# A Minibinder for the Strand and Helix of a Bacterial Thioesterase Domain

The surface we are looking at has an exposed β-strand edge, a helix lying beside it, and a patch of tyrosines off to one end. It belongs to a bacterial thioesterase domain-containing protein, and a minibinder of 65 residues is modelled over it. All structures and binding effects here are computed predictions, not experimental findings.

Here is the target: MAEFRFSIPLETRYGDLDPQWHLNNARFLTFFEHARMAYLVHLGLWDGKDFFKLGLIVADVHVSYLAPVEIFHKCRVDLRVARLGNKSMTFEYRLVDEDDGTLYATAETVMVSYDYYTRKSIPIPAEWREKIKAFEGLSD

And here is the starting binder: SNVEEKTVRRPGPLNAERLERIVAEVLAELRARLDGPTRLTVTFRNLHGGPDSPFEITVRVERVN

The two are predicted to dock like this:
Amino acid sequence: MAEFRFSIPLETRYGDLDPQWHLNNARFLTFFEHARMAYLVHLGLWDGKDFFKLGLIVADVHVSYLAPVEIFHKCRVDLRVARLGNKSMTFEYRLVDEDDGTLYATAETVMVSYDYYTRKSIPIPAEWREKIKAFEGLSD
Amino acid sequence: SNVEEKTVRRPGPLNAERLERIVAEVLAELRARLDGPTRLTVTFRNLHGGPDSPFEITVRVERVN
């Protein structure tokens, strides 16, 4: 069973919903991106400022929208790193209702470690690999 | 058919506003072909591996029972 050790709160707002009271589909990706950034700040791997030092690009995204989100619901985004490759890491996310536990959406993003100055993918830096493995309880 | 799917390709870079517009357009087209409630799956693929790479979006809509 997947275990999520990091979460951020998320409150849906009226502008986040389409006219049929469902969360705008593109907003899920923005929420997941925000959660990923917060995760990296939490682990001390990013300073929250310099995106070139962040050193990640999106290689692949998969999102499943499972249930509509009601207006004004309190939600959370749970996320974890499920797998570390040589140059890539796979983030898994879920959007969950904080009151009743409804699973609204799941997502997976494959992120690639990238050097913006040389314009090449690079192996995951050792500090990143070490801290993520320790936090997530991963083995190679 | 219980499933409709469409793939589109666009120049980079990816951002949430562009994504929102593209998915909404494709979704509207696909839902017109299916009766009843549906489940939505969206995937992205960075085609060339850089931050300005073109990307591919697949929108898949599946009828639910």
């Amino acid at each position: 069973m997947a275990e999520f050790r990091f979460s951020i709160p998320l409150e849906t707002r009226y502008g986040d919903l389409d006219p049929q009271w469902h969360l705008n589909n593109a907003r899920f990706l923005t929420f997941f991106e925000h959660a990923r950034m917060a995760y990296l700040v939490h682990l001390g791997l990013w300073d929250g400022k310099d995106f070139f030092k962040l050193g990640l690009i999106v290689a692949d995204v998969h999102v499943s929208y499972l249930a509509p989100v009601e207006i004004f619901h309190k939600c959370r985004v749970d996320l974890r790193v499920a797998r570390l490759g040589n140059k890539s890491m796979t983030f898994e996310y879920r959007l969950v209702d904080e009151d009743d536990g409804t699973l609204y959406a799941t997502a997976e993003t494959v992120m690639v470690s990238y050097d913006y100055y040389t314009r090449k993918s690079i192996p995951i830096p050792a500090e990143w690999r070490e801290k993520i493995k320790a936090f997530e309880g991963l083995s190679d | 058919s219980n499933v409709e799917e469409k793939t589109v390709r666009r120049p980079g870079p990816l951002n949430a506003e562009r994504l929102e517009r593209i998915v909404a357009e494709v979704l509207a087209e696909l839902r017109a072909r299916l009766d009843g409630p549906t489940r939505l799956t969206v995937t992205f693929r960075n085609l060339h591996g850089g931050p300005d790479s073109p990307f591919e979006i697949t929108v898949r809509v599946e009828r639910v029972n």

The binder's second strand pairs with the target's edge, from target A59 to Y65. The binder's helix rests against target A26 and L29, and binder P51, in a loop, meets target I57, Y114 and Y116. Each trial makes a substitution in the best design so far, which we will call the incumbent.

## The paired strand and the facing helix

Introduce T41E and what you get is a predicted improvement in binding. Threonine at this position in the binder's second strand only grazes target H62 and V63. Glutamate hydrogen-bonds to target H62 and S64 and lies against the serine, so its longer reach probably suits these polar neighbours. We carry E41 forward.

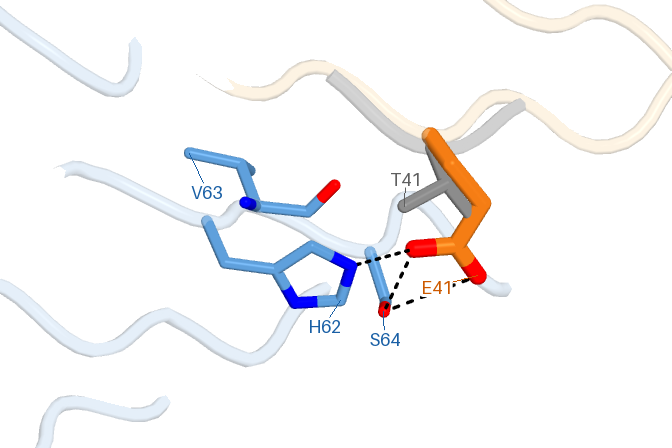
T41E in close-up, with the old side chain gray, the new one orange, and target H62, V63 and S64 blue. In every panel, a dashed line is a polar contact in that particular model; the discussion ignores those that don't recur across predictions.

It would seem that L27A, in the binder's helix, leaves predicted affinity higher. The leucine just brushes target N25, and the alanine makes no lasting contact at all. The contacts do not explain the gain, but A27 joins E41 in the incumbent.

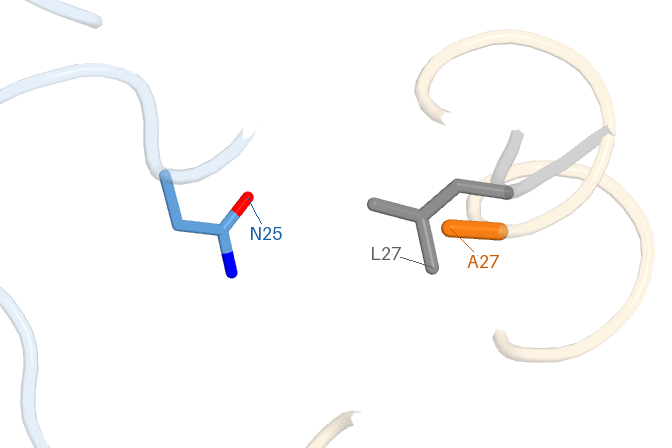
L27A, shown with target N25.

Set against the incumbent, E20Y is predicted to underperform. From the binder's helix, glutamate forms a salt bridge with target R27 and hydrogen-bonds to the side chain and backbone of target T30. Tyrosine retains only packing against target A26 and R27. Binder V23 picks up target A26, but that apparently cannot replace the polar network.

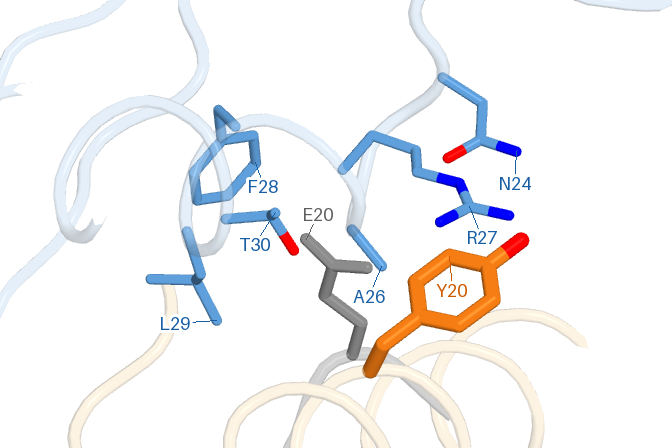
E20Y, shown with target A26, R27, L29 and T30.

Under A24I, modelled binding is essentially unaffected. One helical turn along, alanine hardly reaches target A26, whereas isoleucine settles against target L23 and A26. Added hydrophobic contact need not bring a benefit, and the incumbent keeps its alanine.

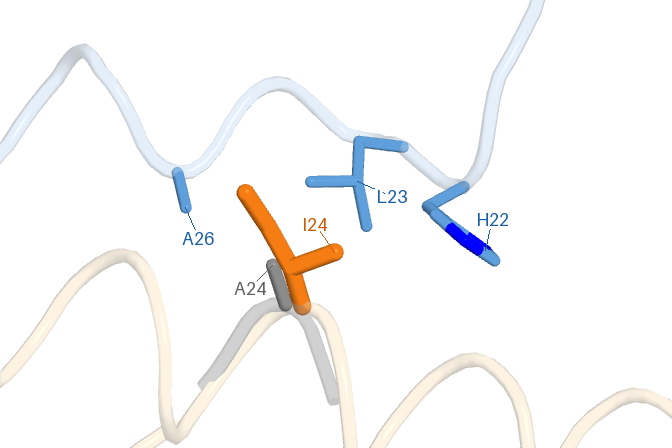
A24I, shown with target H22, L23 and A26.

## Around target I57, V58 and A59

Introduce N46V and you get a steep decline in predicted binding. This asparagine, on the binder's second strand, hydrogen-bonds to the backbone of target V58 while pairing with and resting on target A59. With valine, the binder cannot be placed reliably, so we have no new contacts to read. Losing the side-chain amide is a plausible cause.

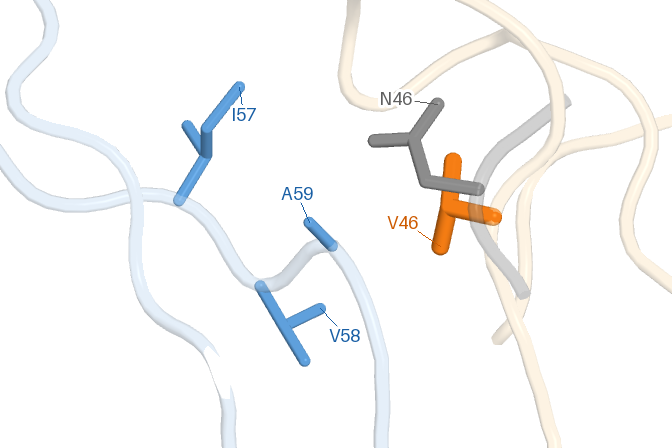
N46V, shown with target I57, V58 and A59.

L14F, it would seem, leaves predicted affinity far higher. Leucine in this binder loop has no stable hold on the target, while phenylalanine lies against target I57 and V58. The larger, flat ring probably covers hydrophobic surface that leucine misses. Binder F44 gives up its contact with target A59, but F14 enters the incumbent alongside A27 and E41.

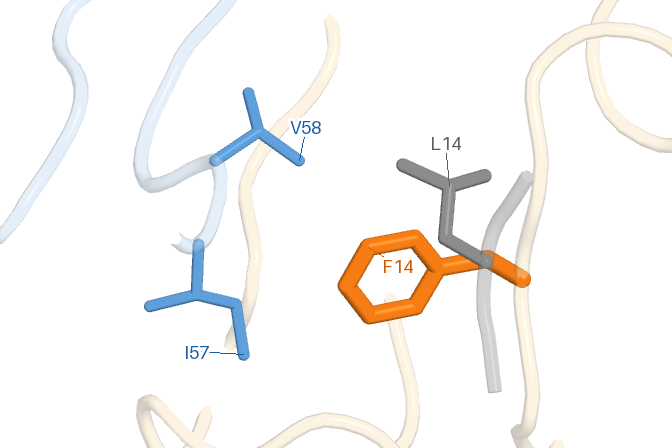
L14F, shown with target I57 and V58.

Compared with this new incumbent, N46F is predicted to fall far short. The asparagine's bonds to target V58 and A59 give way to a complex with no trustworthy arrangement. A small and a large hydrophobic residue have now fared alike, which suggests that the site needs a polar group able to bond to the target's backbone.

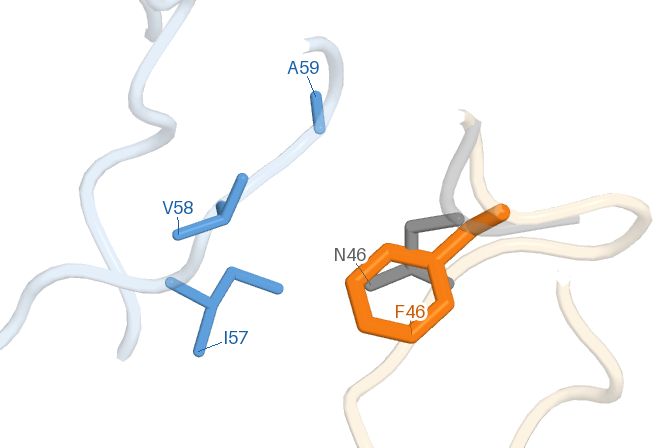
N46F, shown with target I57, V58 and A59.

## Along the binder's strands

Under E41N, predicted binding is worse. Asparagine preserves the hydrogen bond to target S64 but loses the packing there and the bond to target H62. Elsewhere, binder F14 slips off target I57. Like the original threonine, asparagine is shorter than glutamate and uncharged, so length, charge or both may matter.

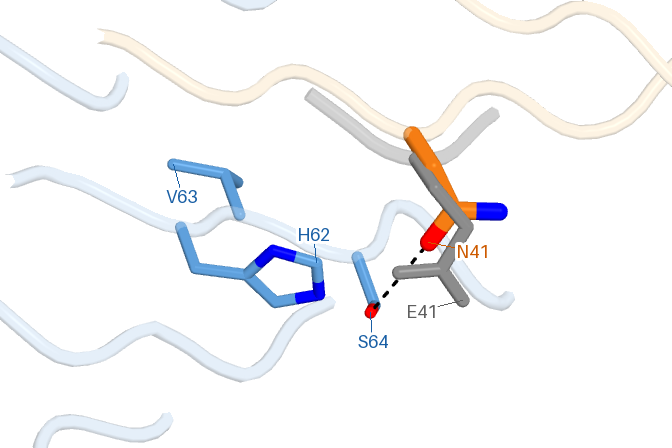
E41N, shown with target H62, V63 and S64.

Introduce N2R and you get no real shift in computed binding. This position lies in the binder's first strand, where neither asparagine nor arginine keeps any contact with the target. The added charge presumably has no partner within reach.

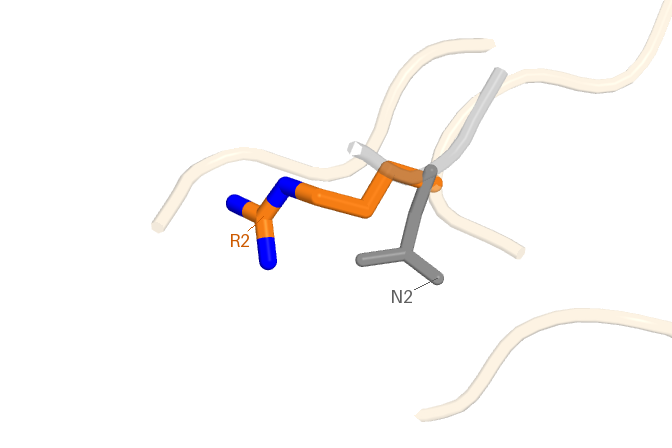
N2R, with no target residue near enough to draw.

It would seem that T43S leaves expected affinity about where it was. On the binder's second strand, threonine leans on target H62, and serine hydrogen-bonds to it instead. A histidine can offer either a packing surface or a polar partner, and the trade looks even. T43 stays.

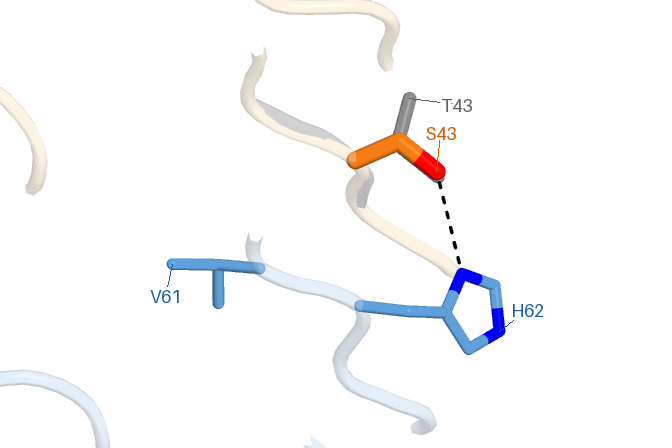
T43S, shown with target V61 and H62.

## Along the binder's helix

Set beside the incumbent, E17H is a predicted match. Near the start of the helix, glutamate and histidine each merely skim target T30. The negative charge appears dispensable here, in contrast to binder E20, which has a salt-bridge partner.

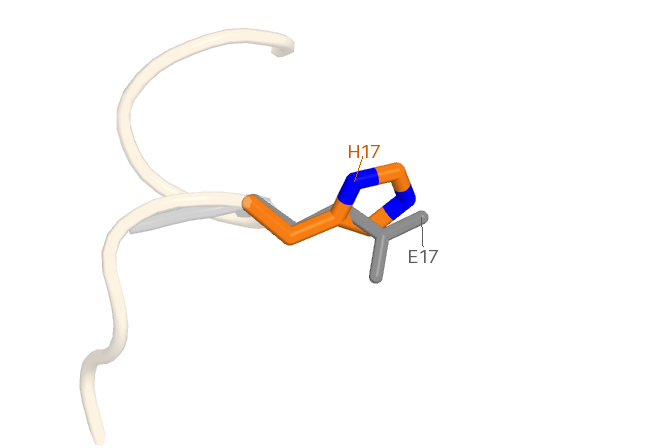
E17H, with no target residue close enough to appear.

Under R31H, modelled binding is much the same. Arginine makes glancing contact with target N25, while histidine rests against target W21. Binder E20 gains a hydrogen bond to the backbone of target L29 but stops packing against target A26, and binder T43 loses target H62. These gains and losses may simply cancel.

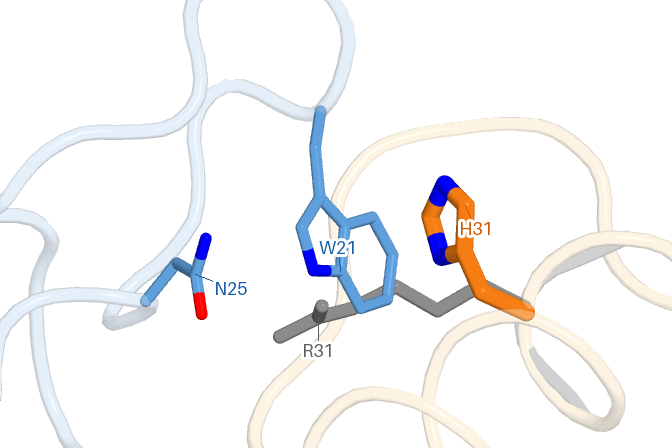
R31H, shown with target W21 and N25.

Introduce A24S and the prediction shows no clear shift in binding. In the current incumbent the alanine has no persistent target contact, and serine only brushes target N24 and A26. Taken with the isoleucine trial, this suggests a position indifferent to modest changes in size and polarity.

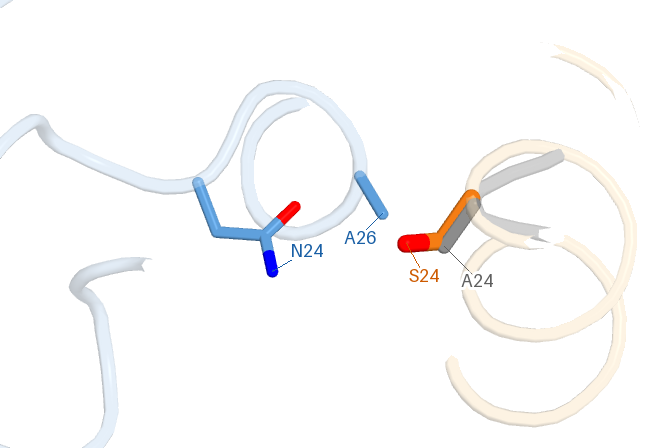
A24S, shown with target N24 and A26.

## The strand pairing and its flank

V42N would seem to leave predicted affinity where it was. Valine pairs through its backbone with target V63 and sits against target Y65. Asparagine does both and adds a hydrogen bond to that tyrosine, while binder E20 gains one to the backbone of target L29. Polar groups must shed water to make such bonds, which may offset their value.

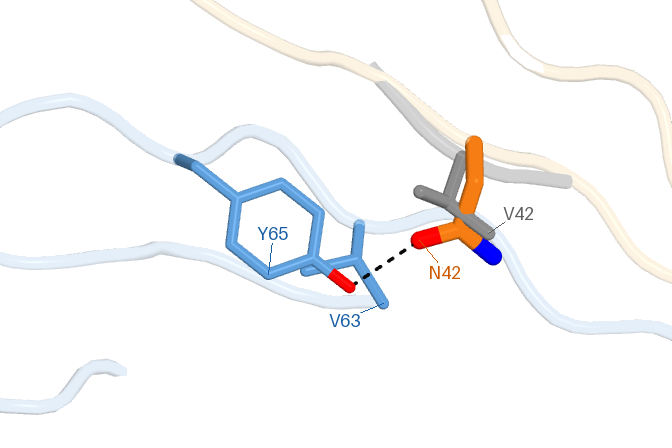
V42N, shown with target V63 and Y65.

Against the incumbent, R45K comes out level in the prediction. Arginine on the binder's second strand forms a salt bridge with target D60, whereas lysine scarcely meets target A59 and D60. We can infer that this particular salt bridge contributes little.

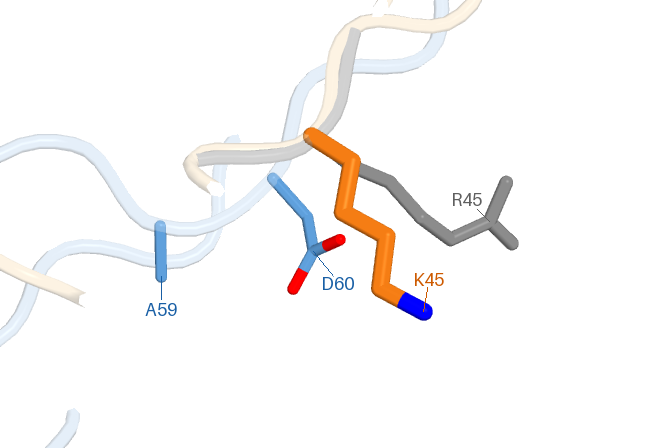
R45K, shown with target A59 and D60.

Under V42Q, computed binding is about unchanged. Glutamine retains valine's pairing with target V63, packs against target L29, V63 and Y65, and hydrogen-bonds to the tyrosine. Binder E20 again reaches the backbone of target L29, but binder E41 loses its bond to target H62. The backbone pairing, common to every variant here, may be what counts, and valine remains.

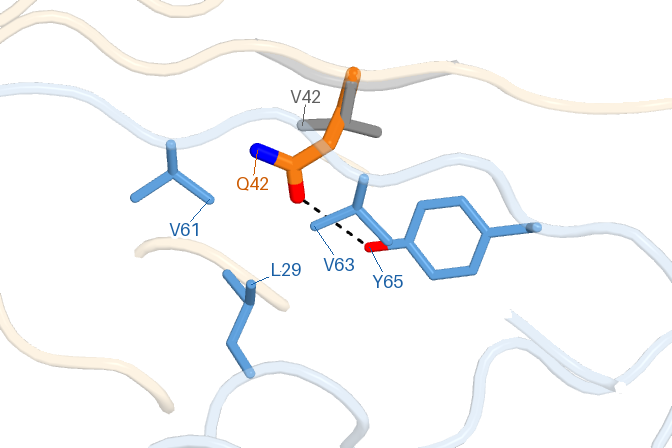
V42Q, shown with target L29, V61, V63 and Y65.

Introduce F44R and what you get is a large decline in predicted binding. Phenylalanine covers target V58, D60 and V61. Arginine keeps the pairing and packing with target V61 and hydrogen-bonds to the backbone of target V58 and A59. However, binder N46 loses its own bond to target V58, binder F14 leaves target I57, and binder T43 leaves target H62. A charge in this largely hydrophobic spot is probably costly, and it seems to unsettle its neighbours.

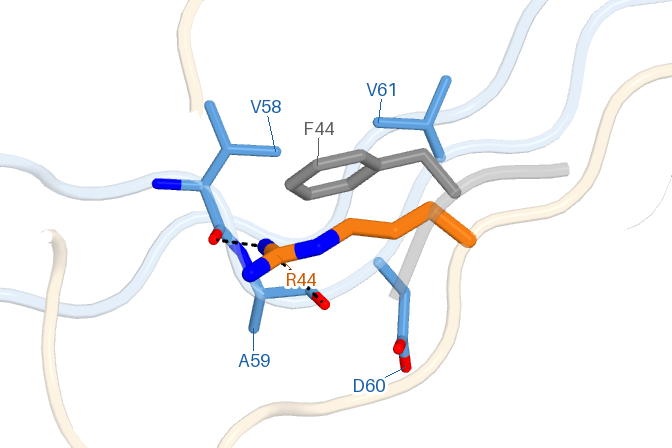
F44R, shown with target V58, A59, D60 and V61.

It would seem that R31V, on the flanking helix, leaves modelled affinity much as it was. Arginine's faint contact with target N25 disappears, valine finds no replacement, and binder E20 gains the bond to the backbone of target L29. As with histidine, little appears to depend on this side chain.

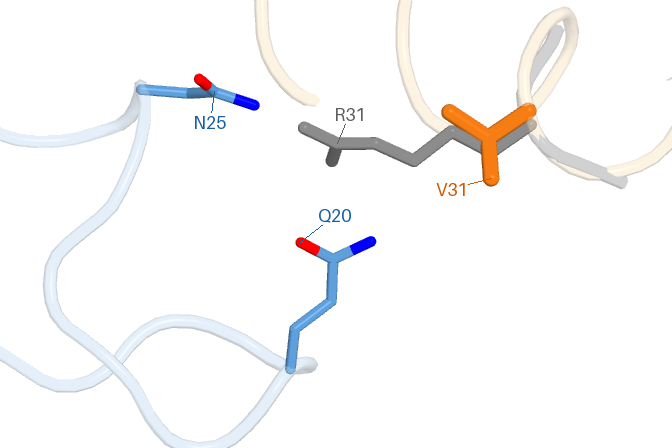
R31V, shown with target Q20 and N25.

Weighed against the incumbent, F44V is predicted to hold even. Valine gives up the ring's contacts with target V58 and D60 but still pairs with and packs against target V61. Binder F14 shifts from target I57 to V61, perhaps filling the vacated space. Recalling the arginine, we can infer that hydrophobic character matters more here than an aromatic ring. F44 stays.

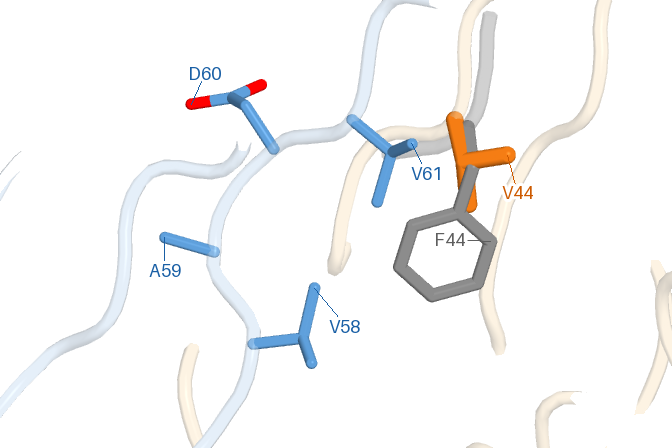
F44V, shown with target V58, A59, D60 and V61.

## The whole interface

The best design overall carries L14F + L27A + E41 in place of threonine, that is, L14F + L27A + T41E. It is predicted to bind far better than the start, and its interface is modelled with confidence.

Here is its sequence: SNVEEKTVRRPGPFNAERLERIVAEVAAELRARLDGPTRLEVTFRNLHGGPDSPFEITVRVERVN

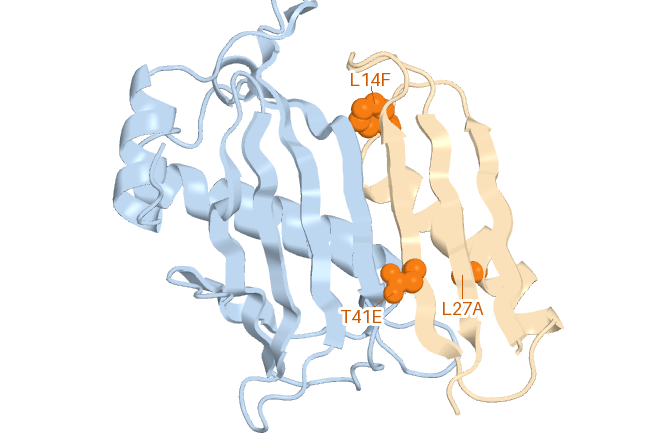
The final complex, with the target pale blue, the binder pale orange, and the side chains from L14F + L27A + T41E as orange spheres.

So what does this target want? The predictions favor a binder strand that pairs with the target's edge through the backbones of positions 40, 42, 44 and 46. On that strand, they favor asparagine at 46 for the backbone of target V58, a hydrophobic residue at 44 over target V61, and glutamate at 41 for target H62 and S64. Around it, they favor phenylalanine at binder position 14 against target I57 and V58, glutamate at 20 for target R27 and T30, and alanine over leucine at 27.

In the final model, binder L40 also rests on target N25 and Y65, binder P51 meets the tyrosine patch, and binder D52 forms a salt bridge with target R119, though no trial tests these. Binder positions 2, 17, 24, 31, 42, 43 and 45 tolerate the substitutions tried. The predictions argue against trading the glutamate at 20 for tyrosine or the one at 41 for a shorter, neutral residue, and most strongly against a hydrophobic side chain at 46 or arginine at 44.